# Fitting a minibinder to a lysine-rich surface

The target, an FMN-binding domain-containing protein from Campylobacterales, posed a mixed chemical problem. Its site combined greasy isoleucines and leucines with small serines and positively charged lysine and arginine. A partner for such a surface has to cover exposed hydrocarbon while leaving the neighbouring polar groups paired or in water.

Target sequence: MTQKITLIFALFITTLFAQENISIDELLKTNYDDSTITIEKKSLILTKEDVETIQKLANTKVGSKIVRYYRVTKNEELLGNAILLKQKIRTKNAAILYMVDANNSMKGLEIVSFKEPSEYKPNDEWTKVFEGKTGEDMLIAGKDIPTISGATLSARAIADTARVALAIVEQKL

Starting minibinder, 76 residues: DEEDDESLSERIIRLFRLVIRSRRYNPNDEALNFIVRRIVNMLNSGDITEEEEDLIDDFIDYFEDVLDGEYEYVDQ

Structure prediction before any mutation:
Amino acid sequence: MTQKITLIFALFITTLFAQENISIDELLKTNYDDSTITIEKKSLILTKEDVETIQKLANTKVGSKIVRYYRVTKNEELLGNAILLKQKIRTKNAAILYMVDANNSMKGLEIVSFKEPSEYKPNDEWTKVFEGKTGEDMLIAGKDIPTISGATLSARAIADTARVALAIVEQKL
Amino acid sequence: DEEDDESLSERIIRLFRLVIRSRRYNPNDEALNFIVRRIVNMLNSGDITEEEEDLIDDFIDYFEDVLDGEYEYVDQ
């Protein structure tokens, strides 16, 4: 009986991990509603001066000098850049894909990895409030971005990092 | 501070191990390859500047995140 219980827990843990894989290509093709876009995986290395400028514009700390992003084009025309940024929520990290169009406006965001318990994960409806936002908007949880009951740290972290993504695009892309 | 710190040589060896492990799981990732090339160029240039020593630590953190699965959803 103990051996069967151990096997059931192992299967349960394996099943939870099986739900975590999301292709960035698929996310981008879905968000652009176009399977013919060209997606280039790129990395950007920020200088100390870049970090200082971006932190000032975003009014928050930049977590890493190394930024992974995806340049999205169609027929050689730039449609936008998707910036993959990691942030700590409470004690664990989340990875958010911030899609910024060619006019420096937020197309949207996708939560591609979320290591905190799922009760702290914002739903898709909440994430839609970022659509159309620019670097001229406050993008502050509790002001122009609603807070989330029971997940205030998630709302704050995602909004703070959205300001970083917009600043990166404006200054470096 | 200096008594608890890894030496630069120790940090470079740790980074090398992280790069090898991450390349094993992500052999054709152009974004990773760009970072690896940058690391190789820095190490081949001879003397490492203080700014480059700090960047080595940023590279270590980056590859630790890669191996922890923080980018596993991006390497499809």

Every structure and binding outcome here was computed, and none came from an experiment. Each mutant was built from and compared with the parent sequence, meaning the best design up to that point, and only improvements were carried forward. Residues belong to the binder unless assigned to the target.

## The second helix and the acidic tail

The first mutant changed Ile39 to Ala, at a second-helix position with no steady hold on the target. Our model suggested that this severely hindered recognition of the target, and the binder could no longer be placed reliably. No direct contact explained the loss, although isoleucine may have supported the binder's own fold.

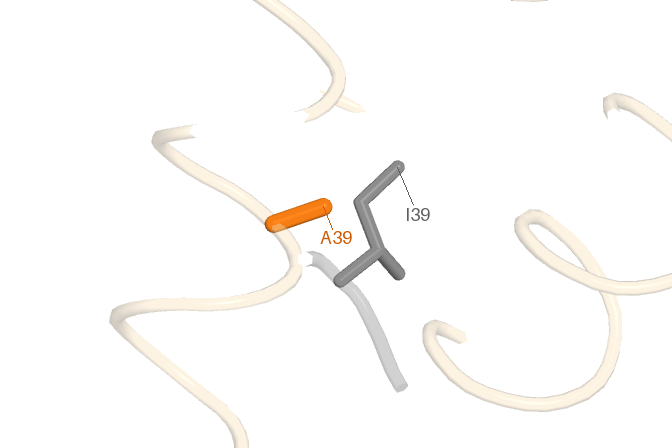
Ile39 to Ala, overlaid on the parent's pose, with the old side chain gray and the new one orange; target residues, blue in other close-ups, are too distant to appear. Only one of the repeated predictions is pictured each time, with dashes for its possible hydrogen bonds; the text goes by what most predictions agree on, which may be fewer bonds.

In the C-terminal tail, Glu70 to Ile was paired with Asp75 to Leu. Glu70 had rested against target Lys86, and Asp75 had formed a salt bridge with target Arg68. With both replacements in place, predicted engagement was far worse than for the parent sequence, and no dependable pose emerged. Removing two acids beside a basic surface may have been costly, but neither replacement could be blamed alone.

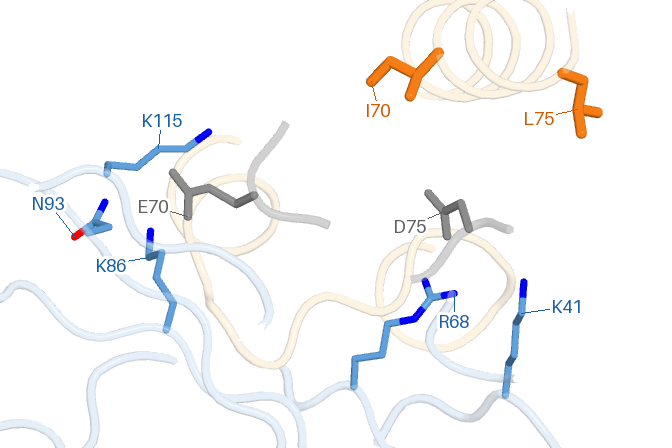
Glu70 to Ile and Asp75 to Leu, overlaid on the parent's pose, with target Lys41, Arg68, Lys86, Asn93 and Lys115.

The next mutant combined Ser22 to Ala, at a first-helix position without lasting target contact, and Glu70 to Phe, beside target Lys86. This variant showed better predicted binding and became the parent sequence. The binder shifted, Phe70 lay against target Lys86, Ala95 and Ser113, and Glu51 gained a hydrogen bond to the backbone of target Lys48. An aromatic ring plausibly covered the target's alanine and lysine stem better than glutamate had, though Ala22 may also have contributed.

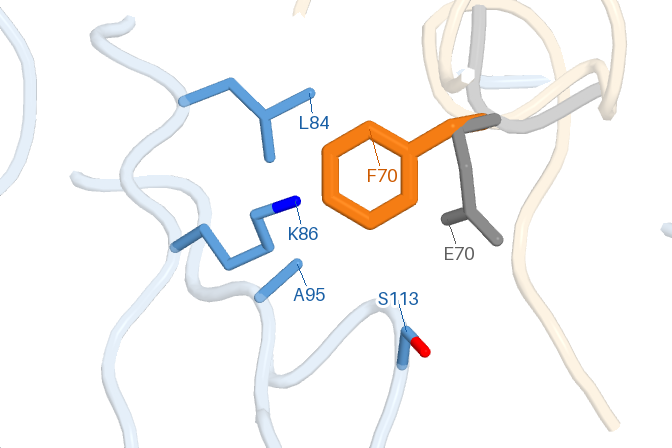
Glu70 to Phe, with the old binder overlaid on the new pose, beside target Leu84, Lys86, Ala95 and Ser113.

## Around target Lys48 and Ser23

Glu51 to Asp shortened the third-helix acid that had just reached the backbone of target Lys48. Our model suggested that this enhanced recognition, and the replacement was kept. Asp51 formed a salt bridge with the same lysine. Because the charge was unchanged, the gain probably came from how the shorter side chain positioned it.

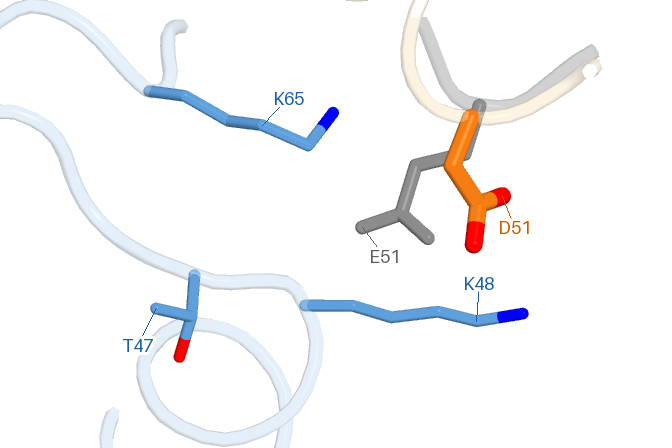
Glu51 to Asp, with target Thr47, Lys48 and Lys65.

Tyr73 to Asp replaced a ring in the tail that had leaned on target Ser23. With aspartate in place, the target was predicted to be engaged less well than by the parent sequence. Asp73 still met that serine, but backbone hydrogen bonds from Glu72 to target Ile24 and from Val74 to target Ile22 disappeared, as did Val74's packing there. Ile35 and Asp65 gained contacts with target Ile66 and Lys86, respectively, which apparently could not offset a loosened tail.

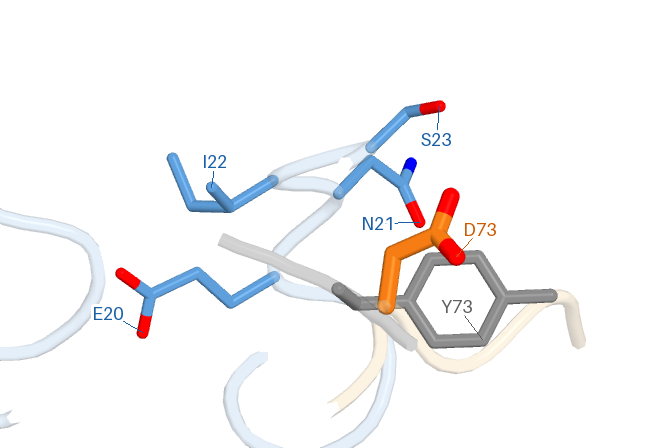
Tyr73 to Asp, with target Glu20, Asn21, Ile22 and Ser23.

## The helical face and the adjoining tail

Phe34 to Val removed a second-helix ring that had covered target Ser43 and Ile45. The variant showed better computed binding and became the parent sequence. Val34 touched only the serine, so the contacts did not explain the gain. Perhaps the smaller side chain let the helix settle more comfortably against the target's strand.

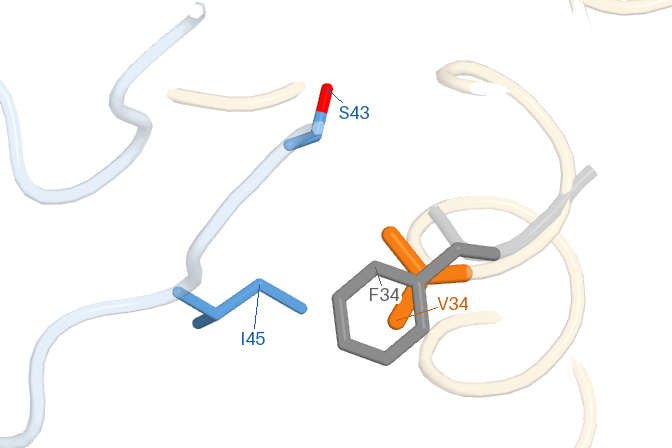
Phe34 to Val, with target Ser43 and Ile45.

Tyr73 to Asp was then tried in this new background, where the ring lay against target Asn21 and Ser23. Our model suggested that it greatly hindered recognition. Asp73 held no steady contact, while Ala31, Ile35 and Asp58 lost their respective links to target Arg68, Ile45 and Lys65. New contacts included a salt bridge from Asp29 to target Lys41, but the disturbance seemed to have spread from the tail into the helices.

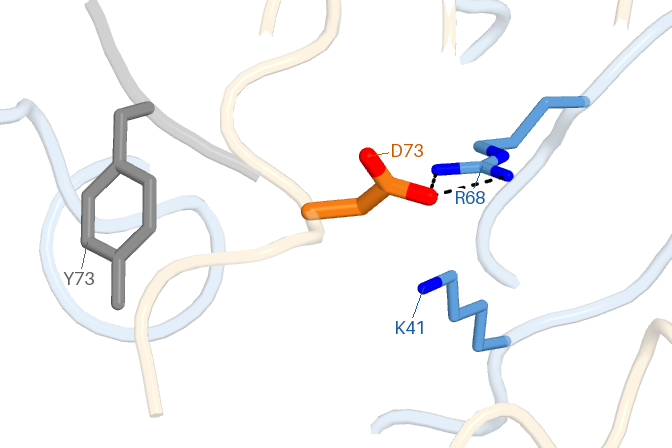
Tyr73 to Asp, with the old binder overlaid on the new pose, and target Lys41 and Arg68.

Tyr62 to Trp enlarged a third-helix residue that had hydrogen-bonded to target Ser43 and Arg68 while resting on target Ile66. With tryptophan in place, modelled engagement fell far below that of the parent sequence. The new ring touched target Ile66 and Arg68, but the hydrogen bonds were gone and the binder moved. Tryptophan is bulkier and lacks tyrosine's hydroxyl, so it probably fitted this partly polar spot poorly.

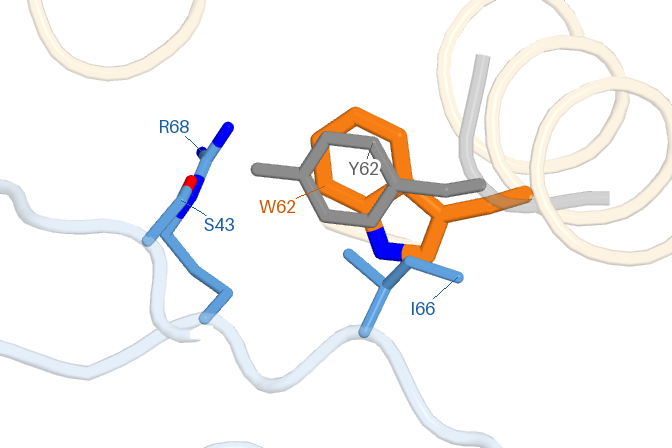
Tyr62 to Trp, with target Ser43, Ile66 and Arg68.

Val66 to Asp put a charge one helical turn further along, where valine had made no persistent target contact. The variant showed far poorer predicted binding, with no trustworthy placement on the target. Aspartate is unfavorable both within helices and in greasy surroundings, so damage to the binder's own structure was a reasonable guess.

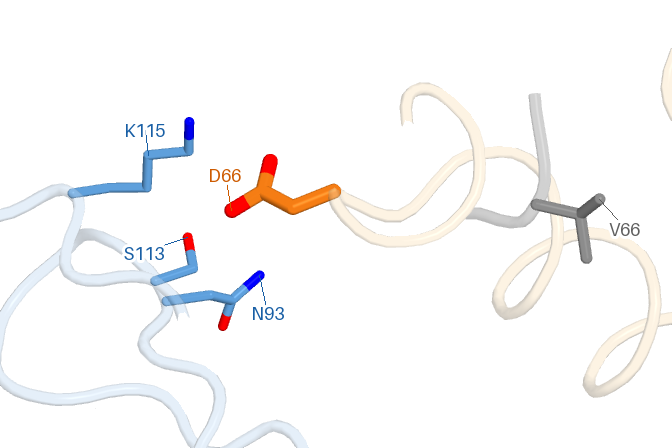
Val66 to Asp, overlaid on the parent's pose, with target Asn93, Ser113 and Lys115.

Ile35 to Val trimmed a single carbon from a second-helix side chain seated on target Ser43 and Ile45. Our model suggested that this sharply impaired recognition. Val35 only grazed those residues and target Ile66, and distant Gln76 lost its hydrogen bond to the backbone of target Glu20. Isoleucine's extra reach appeared necessary for close packing.

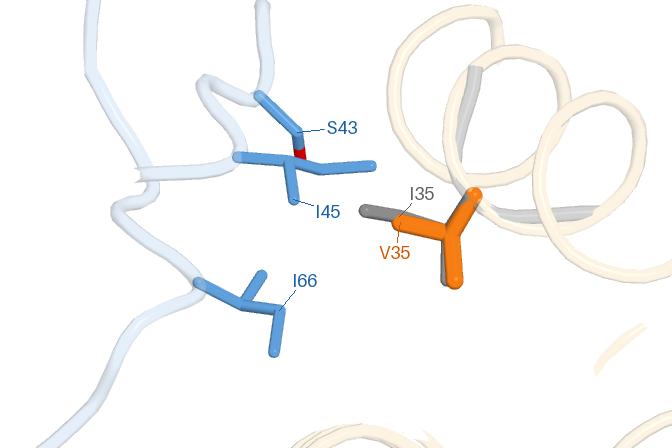
Ile35 to Val, with target Ser43, Ile45 and Ile66.

Glu72 to Gly altered a tail residue that had paired its backbone with target Ile24 and its charge with target Lys41. With glycine in place, the target was predicted to be engaged worse than by the parent sequence. Gly72 merely brushed target Ile22, Arg68 and Val112, and Asp29 switched its salt bridge from target Arg68 to target Lys41. Glycine removed the charge and probably made the backbone too flexible to stay paired.

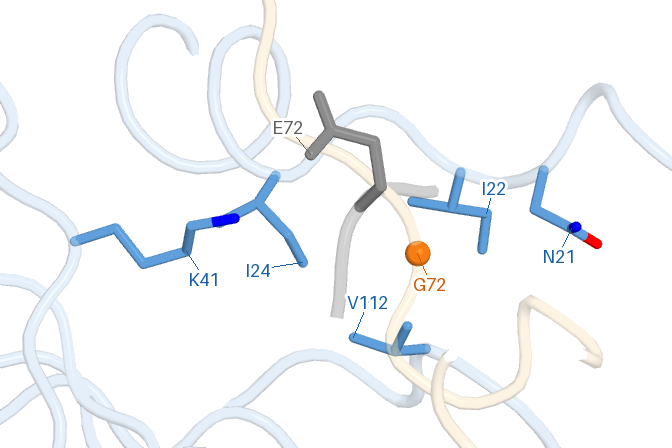
Glu72 to Gly, with target Asn21, Ile22, Ile24, Lys41 and Val112.

Tyr62 to Ile put a branched aliphatic side chain where the phenol had met target Ser43, Ile66 and Arg68. The variant showed much poorer computed binding, and its position on the target was uncertain. Together with the tryptophan result, this implied that hydrophobicity alone was insufficient, and that the position favored tyrosine's particular combination of ring and hydroxyl.

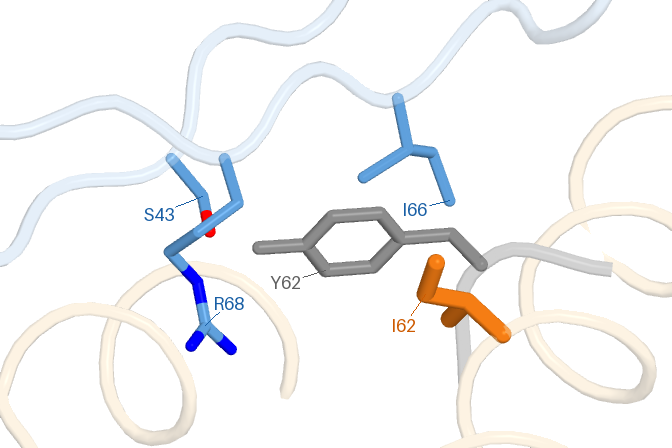
Tyr62 to Ile, overlaid on the parent's pose, with target Ser43, Ile66 and Arg68.

## Along the target's Ile22 segment

Glu72 to Gly and Tyr73 to Asp were next made together, replacing residues that between them had contacted target Asn21, Ser23, Ile24 and Lys41. Our model suggested that the pair hindered recognition, though less than Asp73 alone had in this parent. In a shifted pose, Gly72 made only glancing contact, while Asp73 touched target Ser23 and paired its backbone with target Ile22. Glycine's flexibility may have allowed this partial recovery, a reminder that neighbouring replacements need not add up.

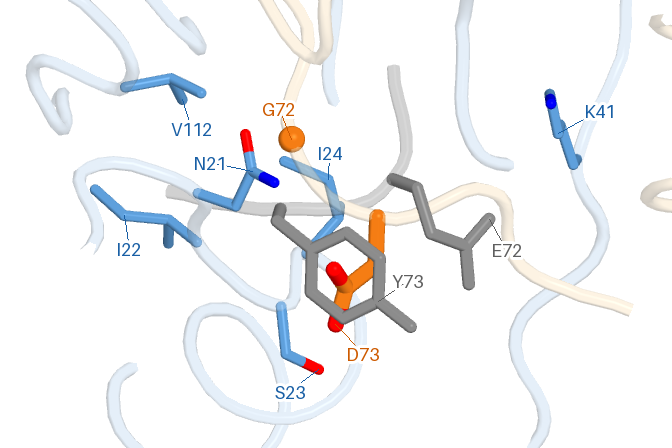
Glu72 to Gly and Tyr73 to Asp, with target Asn21, Ile22, Ser23, Ile24, Lys41 and Val112.

Another mutant joined Leu18 to Ala, at a first-helix position lacking stable target contact, with Tyr73 to Asp, beside target Asn21 and Ser23. With these in place, predicted engagement was far weaker than for the parent sequence. Neither new residue held the target, and Tyr62 lost its hydrogen bond to target Ser43. Since Asp73 alone had already caused a large decline, the effect of Ala18 remained unclear.

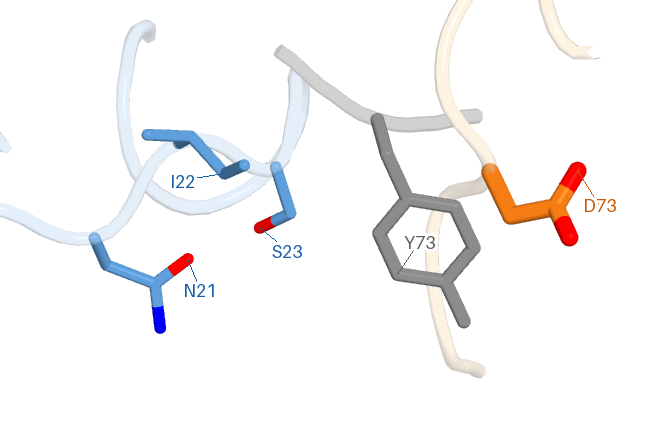
Tyr73 to Asp, with target Asn21, Ile22 and Ser23.

Val74 to Ala shrank a tail residue that had nestled among target Ile22, Leu27 and Val112 while bonding to that isoleucine's backbone. The variant showed far poorer modelled binding. Ala74 just skimmed target Val112, and the backbone bond was lost. Valine likely served as a hydrophobic anchor that also kept the tail aligned.

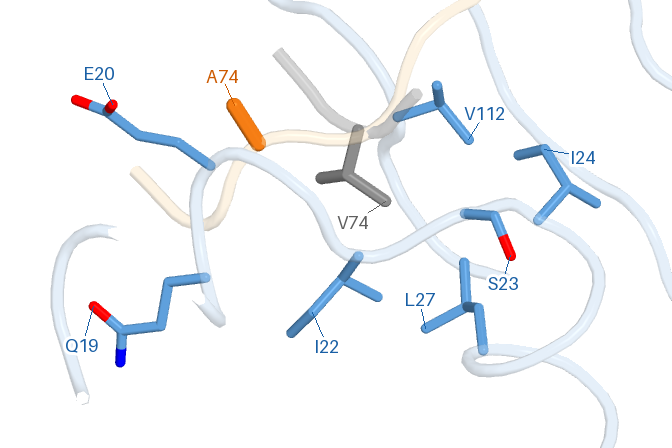
Val74 to Ala, with target Gln19, Glu20, Ile22, Ser23, Ile24, Leu27 and Val112.

## The strand bearing target Lys41 and Ile45

Ile35 to Val was combined with Glu72 to Gly. The isoleucine had covered target Ser43 and Ile45, and the glutamate had held target Ile24 and Lys41. Our model suggested that the combination strongly hindered recognition. The binder shifted, both new residues made only faint contact, and Ala31 lost its backbone hydrogen bond to target Ser43. Each replacement had been unfavorable alone, and together they seemed to loosen both helix and tail.

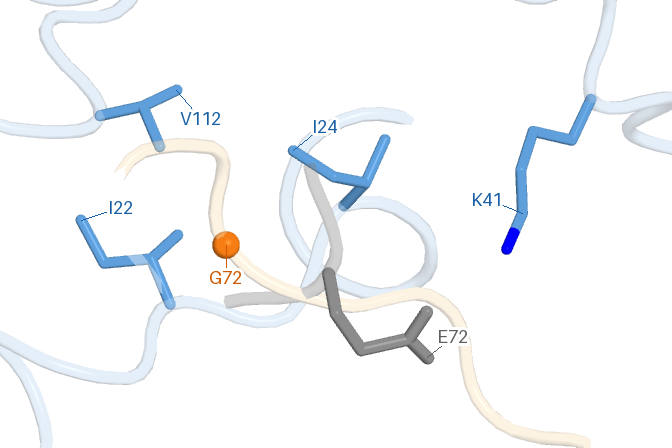
Glu72 to Gly, with target Ile22, Ile24, Lys41 and Val112.

Arg38 to Val shortened a second-helix side chain that had lain across target Ile45. With valine in place, the target was predicted to be engaged far less well than by the parent sequence. Val38 made no lasting contact, the pose changed, and Ala31 lost its packing against target Lys41, Lys42 and Arg68. Arginine's long hydrocarbon stem had probably reached a surface that valine could not.

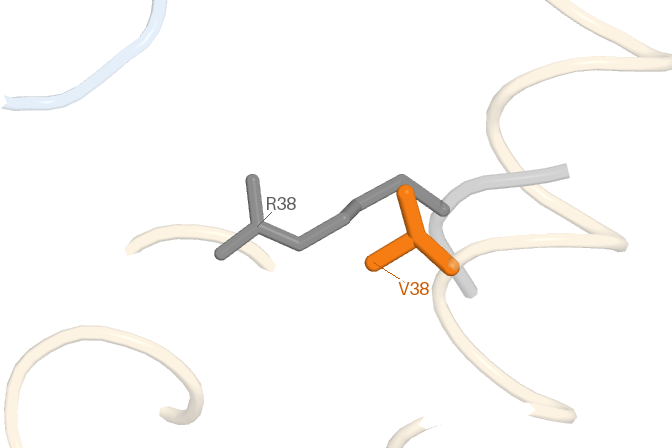
Arg38 to Val, with the old binder overlaid on the new pose and no target residue near enough to be drawn.

## The interface as a whole

The best design carried Ser22 to Ala, Phe34 to Val, Glu51 to Asp and Glu70 to Phe. Its predicted binding was far better than that of the starting design, and its interface was modelled with confidence.

Final sequence: DEEDDESLSERIIRLFRLVIRARRYNPNDEALNVIVRRIVNMLNSGDITEDEEDLIDDFIDYFEDVLDGFYEYVDQ

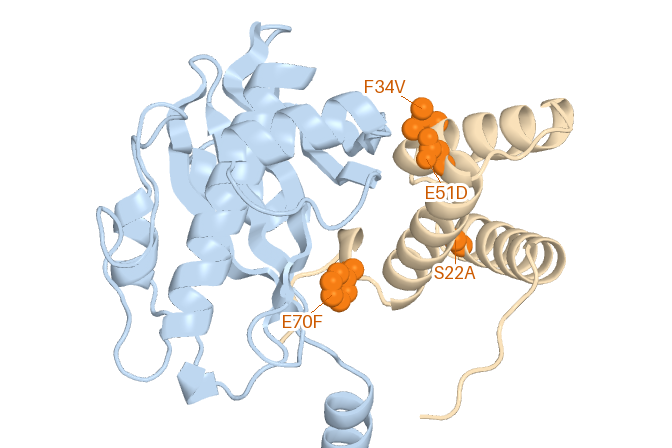
The final complex, with the target pale blue, the binder pale orange and the side chains that differ from the start as orange spheres.

The predictions favored a closely fitted helical face over target Ser43, Ile45 and Ile66. Ile35, Arg38, Leu55 and Phe59 supplied the packing, with length mattering at positions 35 and 38, whereas valine was preferred to phenylalanine at 34. Position 62 called for tyrosine, which combined packing with hydrogen bonds to target Ser43 and Arg68.

In the tail, they favored Glu72 and Val74 pairing with the target's backbone, tyrosine between them, and enough hydrophobic bulk at 74 to reach target Ile22, Leu27 and Val112. Phenylalanine at 70 appeared to suit target Lys86 and Ala95, though it was never tested alone. Acids at 29, 65, 72 and 75 met target Arg68, Lys86, Lys41 and Lys115, respectively. Aspartate was also preferred at 51, although its salt bridge did not persist in the final model.

The changes that the predictions advised avoiding were shorter side chains at 35, 38 or 74, tryptophan or isoleucine at 62, glycine at 72 and aspartate at 73. They also favored keeping hydrophobic Ile39 and Val66, which mattered even without steady contact with the target.